Interviewer: The target is an L7Ae family ribosomal protein from Bacillota: MLQSLKEANKVVGTKQVKRAIMHDEAKQLLIAKDAEPRIVHELVALCDERLIEVVYMDTMKELGKACGIEVSAASAAILK

The starting binder is an antibody Fv: VH: EVQLVQSGAEVKKPGSSVKVSCKASGYTFTYHNMHWVRQAPGQGLEWIGEIIPLIDSVKYNQKFKDRATLTVDKSTSTAYMELSSLRSEDTAVYYCARLSVFPTKTQRTVWGQGTLVTVSS VL: DIQMTQSPSSVSASVGDRVTITCKASQSISDWLAWYQQKPGKSPKLLIYKFSGLQSGVPSRFSDSGSGTDFTLTISSLQPEDFATYFCQQSYSSPWTFGGGTKVEIK

Here is the predicted structure of the unmutated complex.
Amino acid sequence: MLQSLKEANKVVGTKQVKRAIMHDEAKQLLIAKDAEPRIVHELVALCDERLIEVVYMDTMKELGKACGIEVSAASAAILK
Amino acid sequence: EVQLVQSGAEVKKPGSSVKVSCKASGYTFTYHNMHWVRQAPGQGLEWIGEIIPLIDSVKYNQKFKDRATLTVDKSTSTAYMELSSLRSEDTAVYYCARLSVFPTKTQRTVWGQGTLVTVSS
Amino acid sequence: DIQMTQSPSSVSASVGDRVTITCKASQSISDWLAWYQQKPGKSPKLLIYKFSGLQSGVPSRFSDSGSGTDFTLTISSLQPEDFATYFCQQSYSSPWTFGGGTKVEIK
């Protein structure tokens, strides 16, 4: 199985990530520490409730690059 | 139970290298970051770097970037820290740690027991 | 790099005293701050992460306050087992950095 985020079955973007968490479709959250604090706190709390593991990236630019996109991303989720 | 078990103490000569291992158990190794931190005698804690196995990413404290190498062996759930061109100032206890920025039920902080590396003539 | 300036470097206090330790960041770190306790010969132990609060098994006499650049750890009534060195640590950006430590000694 490929372990690179670029090739993982994933969603990118806070709206899609939150939907995946709420529908029990996510197995891991990735989140940028420089995203809006309200977004970070909300998504991490949802993951804690559902025992979803979280990986932190320093910046939205780094997360976007890791996901293989040309724009910054606040969050991404690896799907089940 | 989450555990991090490190390799034993080492005595090294200046100019040589050391490779410290950290065997993880009790969790899904590839979905958690591994950090390395050291503490010289009578000194504070110093972050060496972090490896993110999920995305094959390593970050180094710039102080160590030319001498430190962080790797993992996913098949054995083992992290490694190698430090080259050792100096007497590198004498310290080296810790691996699963650190969390937001400790939660699934994100609990766990430290290895530490590995003393002594660099002397 | 974000510098973490911790004070005092040591404090001598009696059992029952209130102890206050401060930590100042060279730039805003929002709420990305942790407090650790370390006893001689042991690995650091996380006491408080600012966002999630007091860690499991940590006595309620430990508390924190502050945000942004100025942070405080308070021990409301010092106990004999609280004799240790305390560190703040920021996790806002790489490299993660620690305060220089505060050694709490019982008179």
């Amino acid at each position: 199985m490929l372990q690179s985020l670029k090739e993982a079955n994933k969603v990118v973007g806070t709206k899609q990530v939150k939907r995946a968490i709420m529908h029990d479709e996510a197995k891991q959250l990735l989140i940028a520490k420089d995203a809006e604090p309200r977004i970070v706190h909300e998504l991490v709390a949802l993951c804690d409730e559902r025992l979803i593991e979280v990986v932190y990236m320093d910046t939205m630019k780094e997360l976007g690059k890791a996901c293989g996109i040309e724009v910054s991303a606040a969050s991404a989720a690896i799907l089940k | 139970e989450v555990q991090l078990v490190q390799s034993g103490a080492e005595v090294k000569k200046p100019g040589s290298s050391v490779k410290v291992s950290c065997k993880a158990s009790g969790y899904t190794f590839t979905y958690h970051n591994m950090h390395w931190v050291r503490q010289a005698p009578g000194q504070g804690l110093e972050w060496i770097g972090e490896i993110i196995p999920l995305i094959d990413s390593v970050k180094y404290n710039q102080k160590f970037k030319d001498r430190a190498t962080l790797t993992v062996d996913k098949s054995t759930s083992t992290a490694y820290m190698e430090l080259s061109s050792l100096r007497s100032e590198d004498t310290a206890v080296y810790y691996c740690a699963r650190l969390s920025v937001f400790p939660t039920k699934t994100q609990r902080t766990v430290w290895g027991q530490g590995t003393l590396v002594t660099v002397s003539s | 790099d974000i510098q973490m300036t911790q004070s005092p470097s040591s404090v001598s206090a009696s059992v029952g005293d209130r102890v206050t330790i401060t930590c100042k960041a060279s730039q805003s770190i929002s709420d990305w701050l942790a407090w650790y306790q370390q006893k001689p010969g042991k690995s650091p132990k996380l006491l408080i992460y600012k966002f999630s609060g007091l860690q499991s098994g940590v006595p309620s006499r430990f508390s924190d306050s502050g945000s942004g650049t100025d942070f405080t750890l308070t021990i409301s009534s010092l106990q004999p087992e609280d004799f240790a060195t305390y560190f703040c640590q920021q996790s806002y950006s790489s490299p993660w950095t620690f305060g220089g430590g505060t050694k709490v000694e019982i008179k």

Where do they meet?

Designer: All structures and binding effects here are computed, not measured. HC and LC mark the binder's heavy and light chains, each numbered sequentially. HC CDR2 lies against target Leu5, Leu30 and Met57 and reaches Asp58 and Glu62. HC CDR3 covers the target helix bearing Val40, Val44 and Asp48 and the strand bearing Tyr56. The light chain meets target Lys33, His41 and Asp58.

Interviewer: LC Ser91 hydrogen-bonds through its backbone to target Lys33, and LC Ser93 grazes Asp58. Does LC Ser91Ile/Ser93Ile leave affinity intact?

Designer: Yes, predicted affinity is about the same, so the start remains the best design so far. Both contacts persist, probably because neither needs a serine side chain.

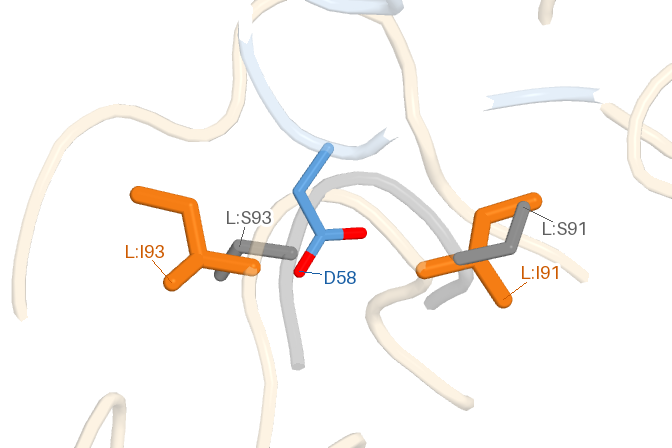
LC Ser91Ile/Ser93Ile near target Asp58, with old side chains gray, new ones orange and target residues blue. Dashes in these pictures mark polar contacts in a single prediction; the text counts only contacts that most of the models share.

Interviewer: HC Lys59 forms salt bridges with target Asp58 and Glu62, and HC Thr104 hydrogen-bonds to Asp48. True or false: HC Lys59Arg/Thr104Arg strengthens binding.

Designer: False; predicted binding gets weaker. No reliable structure emerges. Arginine's charge suits these acidic partners, so its bulk may be the problem, at either position.

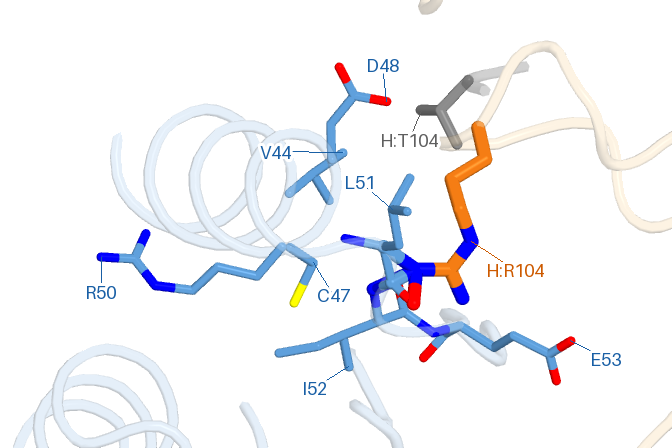
HC Thr104Arg near target Val44, Asp48 and Leu51.

Interviewer: HC Leu54 rests against target Gln28 and Leu30. Does HC Leu54Phe/Lys59Asp, which also replaces that bridging lysine, strengthen or weaken the complex?

Designer: It is predicted to weaken it, leaving the contacts uncertain. Aspartate would plausibly repel target Asp58 and Glu62, though the larger phenylalanine could also contribute.

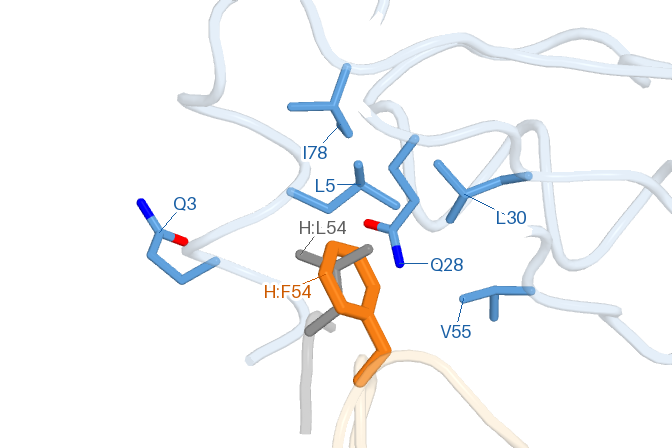
HC Leu54Phe near target Gln28, Leu30 and Val55.

Interviewer: HC Pro53 has no consistent target contact, and LC Ser91 has its backbone bond to Lys33. Does the HC Pro53Asn/LC Ser91Glu variant lose affinity?

Designer: No, computed affinity is preserved, though the variant is not kept. The asparagine finds no steady partner, and glutamate retains the backbone bond, as isoleucine does.

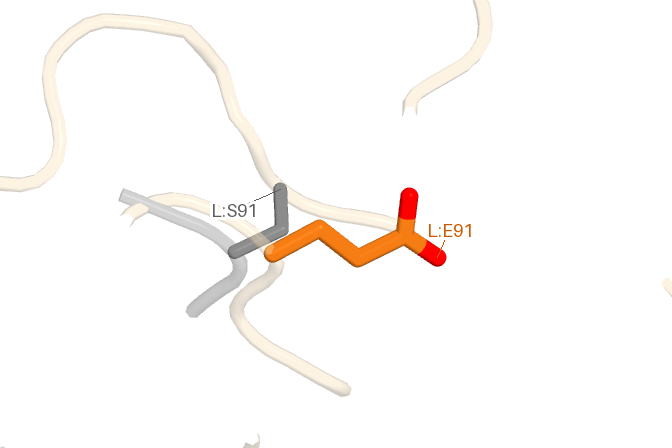
LC Ser91Glu, with no target residue close enough to draw.

Interviewer: HC Gln107 hydrogen-bonds to the backbone of target Val54, while LC Trp32 sits against Lys33, Val40 and Tyr56. Up, down or flat: binding after HC Gln107Phe/LC Trp32Glu?

Designer: Down, in the prediction, with no dependable pose. Phenylalanine cannot make that hydrogen bond, and glutamate lacks tryptophan's broad aromatic face; either loss could matter.

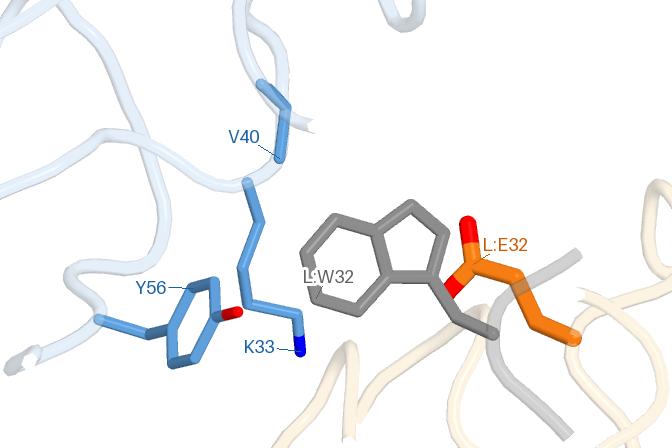
LC Trp32Glu near target Lys33, Val40 and Tyr56.

Interviewer: HC Tyr31 brushes target Gln28, Glu53 and Val55, and HC Asn33 skims Val55 and Tyr56. What happens with HC Tyr31His/Asn33Met?

Designer: Predicted binding deteriorates. The new arrangement is unresolved, and such light original contacts don't explain the loss.

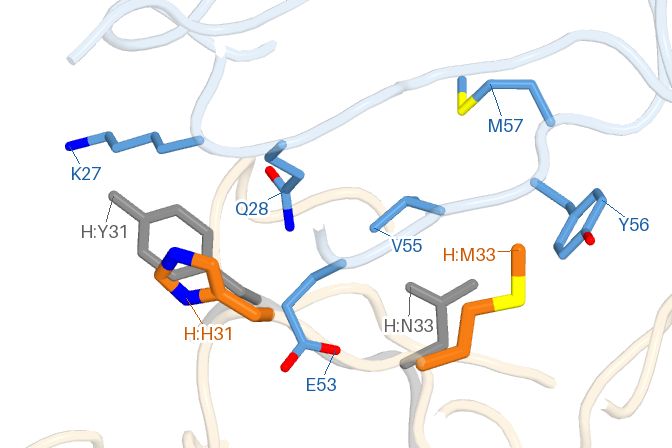
HC Tyr31His/Asn33Met near target Gln28, Glu53, Val55 and Tyr56.

Interviewer: HC Ser100 makes no lasting target contact. Does HC Ser100Trp leave affinity intact?

Designer: No, predicted affinity drops. There is no trustworthy structure to inspect, but so large a ring may crowd the interface or reshape HC CDR3.

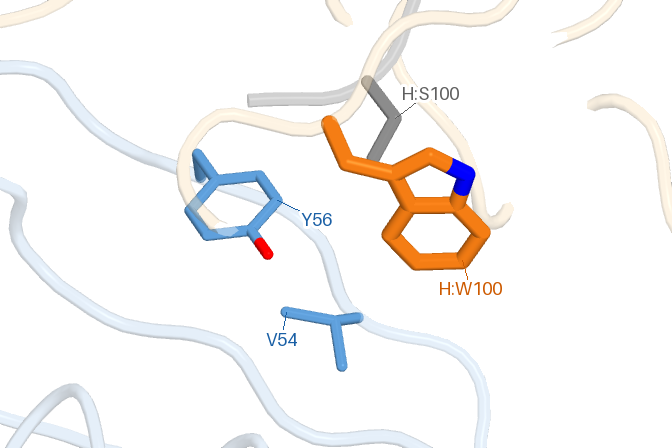
HC Ser100Trp near target Val54 and Tyr56.

Interviewer: HC Thr106 leans on target Leu51, beside HC Gln107 and its bond to Val54. True or false: HC Thr106Ala/Gln107Leu strengthens binding.

Designer: False; modelled binding gets weaker, and the binder's placement is unclear. Reduced packing from alanine or the missing glutamine amide could be responsible.

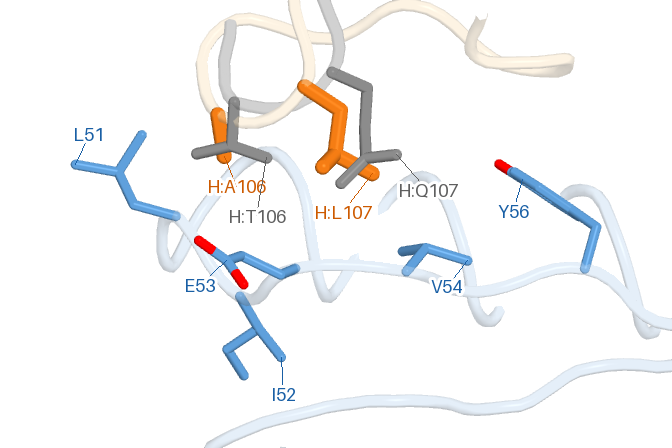
HC Thr106Ala/Gln107Leu near target Leu51, Glu53 and Val54.

Interviewer: HC Lys105 touches target Leu51 and bonds through its backbone to Asp48, while HC Tyr31 only brushes the area around Gln28. Does HC Tyr31Gln/Lys105Arg strengthen or weaken the complex?

Designer: It strengthens the predicted complex and becomes the best design so far. The glutamine hydrogen-bonds to target Gln28 and lies against Glu53. The arginine keeps the backbone bond and adds a salt bridge to Asp48. Either new polar pairing may explain the gain, which comes even though HC Gln107 loses its bond to Val54.

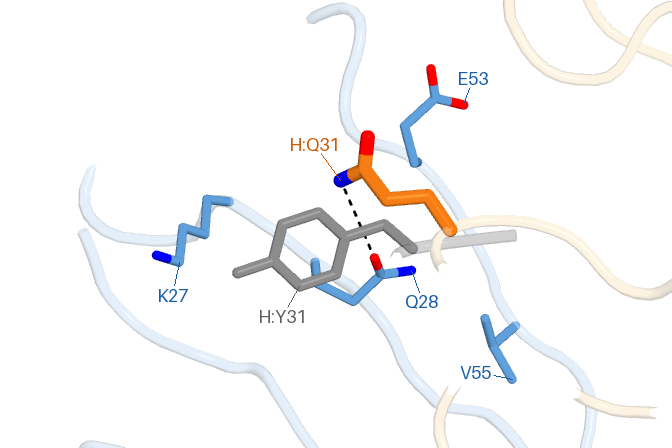
HC Tyr31Gln near target Gln28 and Glu53.

Interviewer: In that new background, HC Ile52 lightly contacts target Val55, Tyr56 and Met57. Does the HC Ile52Ala variant lose affinity?

Designer: Yes, the predicted loss is large, with no convincing pose. Those faint contacts don't account for it; perhaps isoleucine supports the shape of HC CDR2.

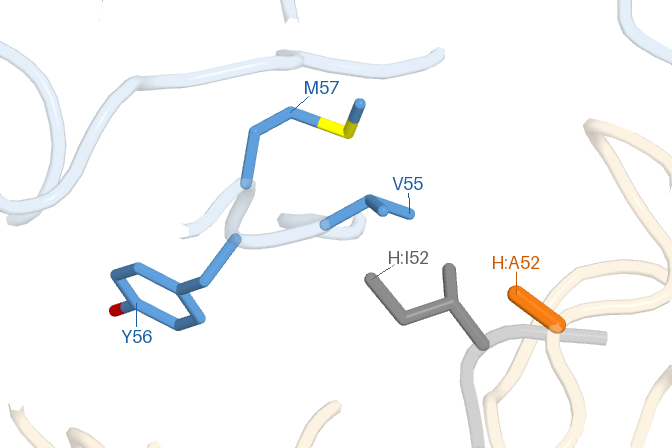
HC Ile52Ala near target Val55, Tyr56 and Met57.

Interviewer: HC Leu54 rests on target Leu30, and LC Ser94 now just grazes Lys33 and Asp58. Up, down or flat after HC Leu54Asp/LC Ser94Phe?

Designer: Predicted binding is far down, and the geometry is uncertain. Burying a charge against target Leu30 is likely costly, although the bulky phenylalanine may share the blame.

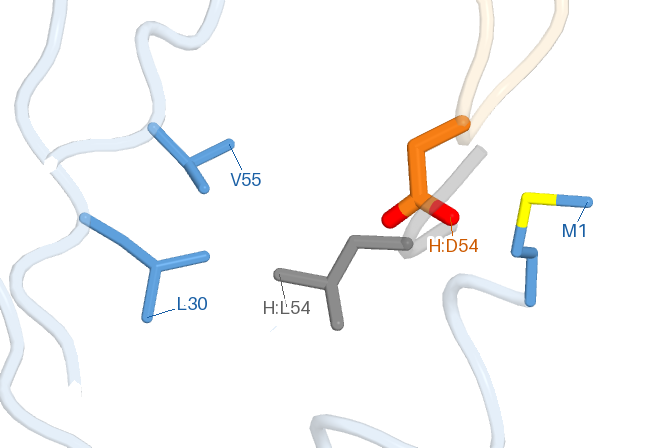
HC Leu54Asp near target Leu30 and Val55.

Interviewer: Again HC Leu54 starts on target Leu30, and LC Phe51 lies against His41. What happens with HC Leu54Val/LC Phe51Leu?

Designer: Binding is expected to stay level, so neither mutation is carried forward. Valine shifts onto target Val55, while leucine hardly reaches His41. Other contacts come and go, possibly balancing out.

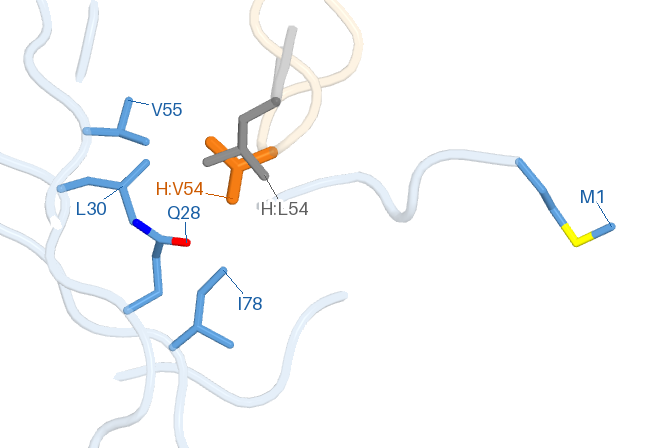
HC Leu54Val near target Leu30, Val55 and Ile78.

Interviewer: HC Gln31 hydrogen-bonds to target Gln28, and HC Gln107 now bonds to Glu53 and touches Val54. Does HC Gln31Tyr/Gln107Gly leave affinity intact?

Designer: No, computed affinity drops. The restored tyrosine still contacts Gln28 and Glu53, bonding to Gln28 through its backbone, but glycine scarcely reaches Glu53. Losing the side chain at HC 107 is a plausible cause, though it isn't isolated.

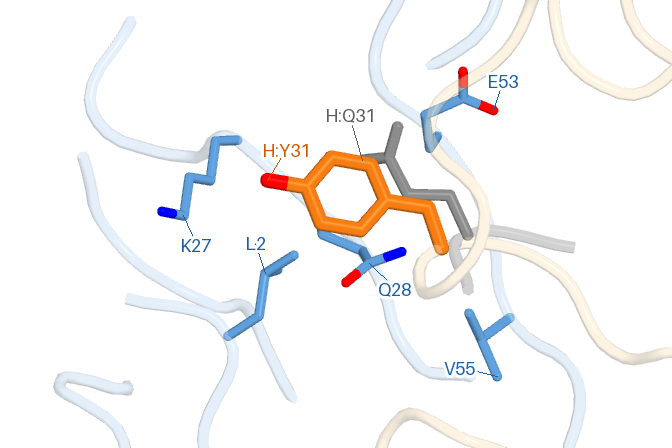
HC Gln31Tyr near target Gln28, Glu53 and Val55.

Interviewer: LC Trp96 makes only glancing contact with target Lys33. True or false: LC Trp96Tyr strengthens binding.

Designer: True, predicted binding improves, and this mutation joins the best design so far. Tyrosine hydrogen-bonds to target Lys33 and Asp58, probably because its hydroxyl can both accept and donate. A close approach of like charges, HC Glu50 and target Asp58, also disappears.

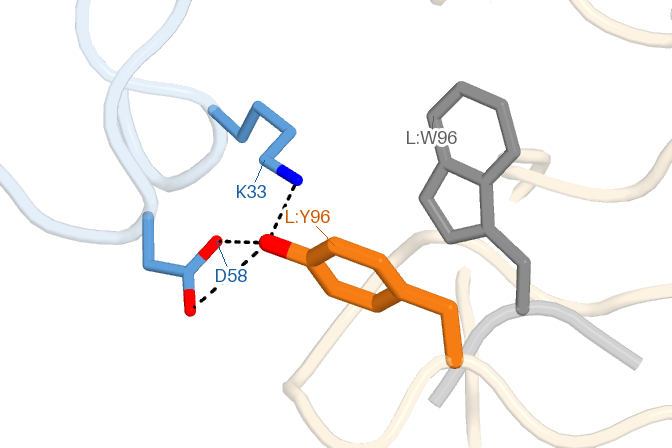
LC Trp96Tyr near target Lys33 and Asp58.

Interviewer: HC Ile55 nestles against target Leu5 and Met57, while HC Pro103 has no stable target partner. Does HC Ile55Val/Pro103Ile strengthen or weaken the complex?

Designer: It strengthens it in the prediction, and both mutations are kept. Valine retains those contacts and adds target Ala66, while the new isoleucine still lacks a steady partner. HC Gln107 now hydrogen-bonds to target Tyr56. A better valine fit or a loop freed from proline could explain the gain.

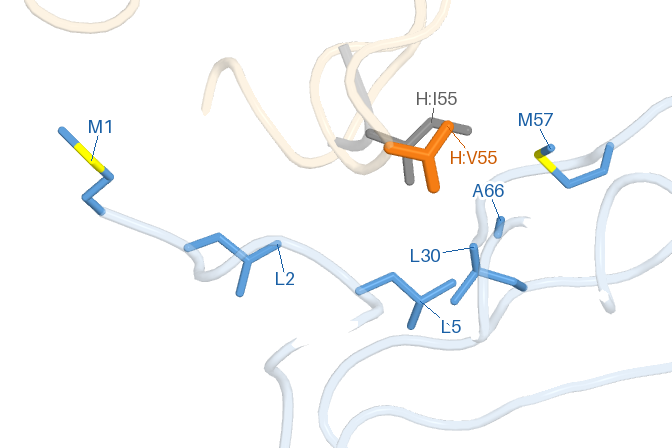
HC Ile55Val near target Leu5, Met57 and Ala66.

Interviewer: Which design is best overall?

Designer: The one carrying HC Tyr31Gln/Ile55Val/Pro103Ile/Lys105Arg and LC Trp96Tyr, predicted to bind far better than the start: VH: EVQLVQSGAEVKKPGSSVKVSCKASGYTFTQHNMHWVRQAPGQGLEWIGEIIPLVDSVKYNQKFKDRATLTVDKSTSTAYMELSSLRSEDTAVYYCARLSVFITRTQRTVWGQGTLVTVSS VL: DIQMTQSPSSVSASVGDRVTITCKASQSISDWLAWYQQKPGKSPKLLIYKFSGLQSGVPSRFSDSGSGTDFTLTISSLQPEDFATYFCQQSYSSPYTFGGGTKVEIK

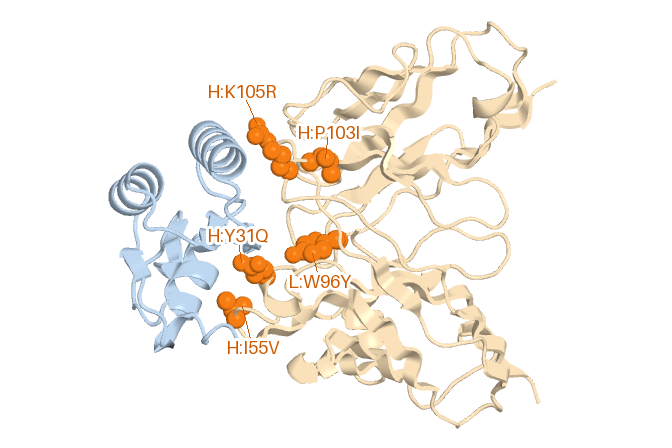
The final complex, with the target pale blue, the binder pale orange and side chains that differ from the start as orange spheres.

Interviewer: What does this target want from a binder?

Designer: The predictions favor nonpolar packing bordered by matched polar groups. Modest aliphatic side chains at HC 54 and 55 suit the patch around target Leu5, Leu30 and Met57, with HC Ile52 retained beside them. The aromatic HC Phe102 and LC Trp32 meet target Tyr56.

Around them, the favored design pairs HC Lys59 with target Asp58 and Glu62, and HC Arg105 with Asp48. Hydrogen bonds link HC Gln31 to target Gln28, HC Gln107 to Tyr56, and LC Tyr96 to Lys33 and Asp58. Only that tyrosine's benefit is isolated. LC 91, which bonds through its backbone, tolerates quite different side chains.

The predictions argue against alanine at HC 52 and tryptophan at HC 100. With less certainty, since these mutations come in pairs, they also disfavor replacing HC Gln107 or placing acidic residues at HC 54, HC 59 or LC 32.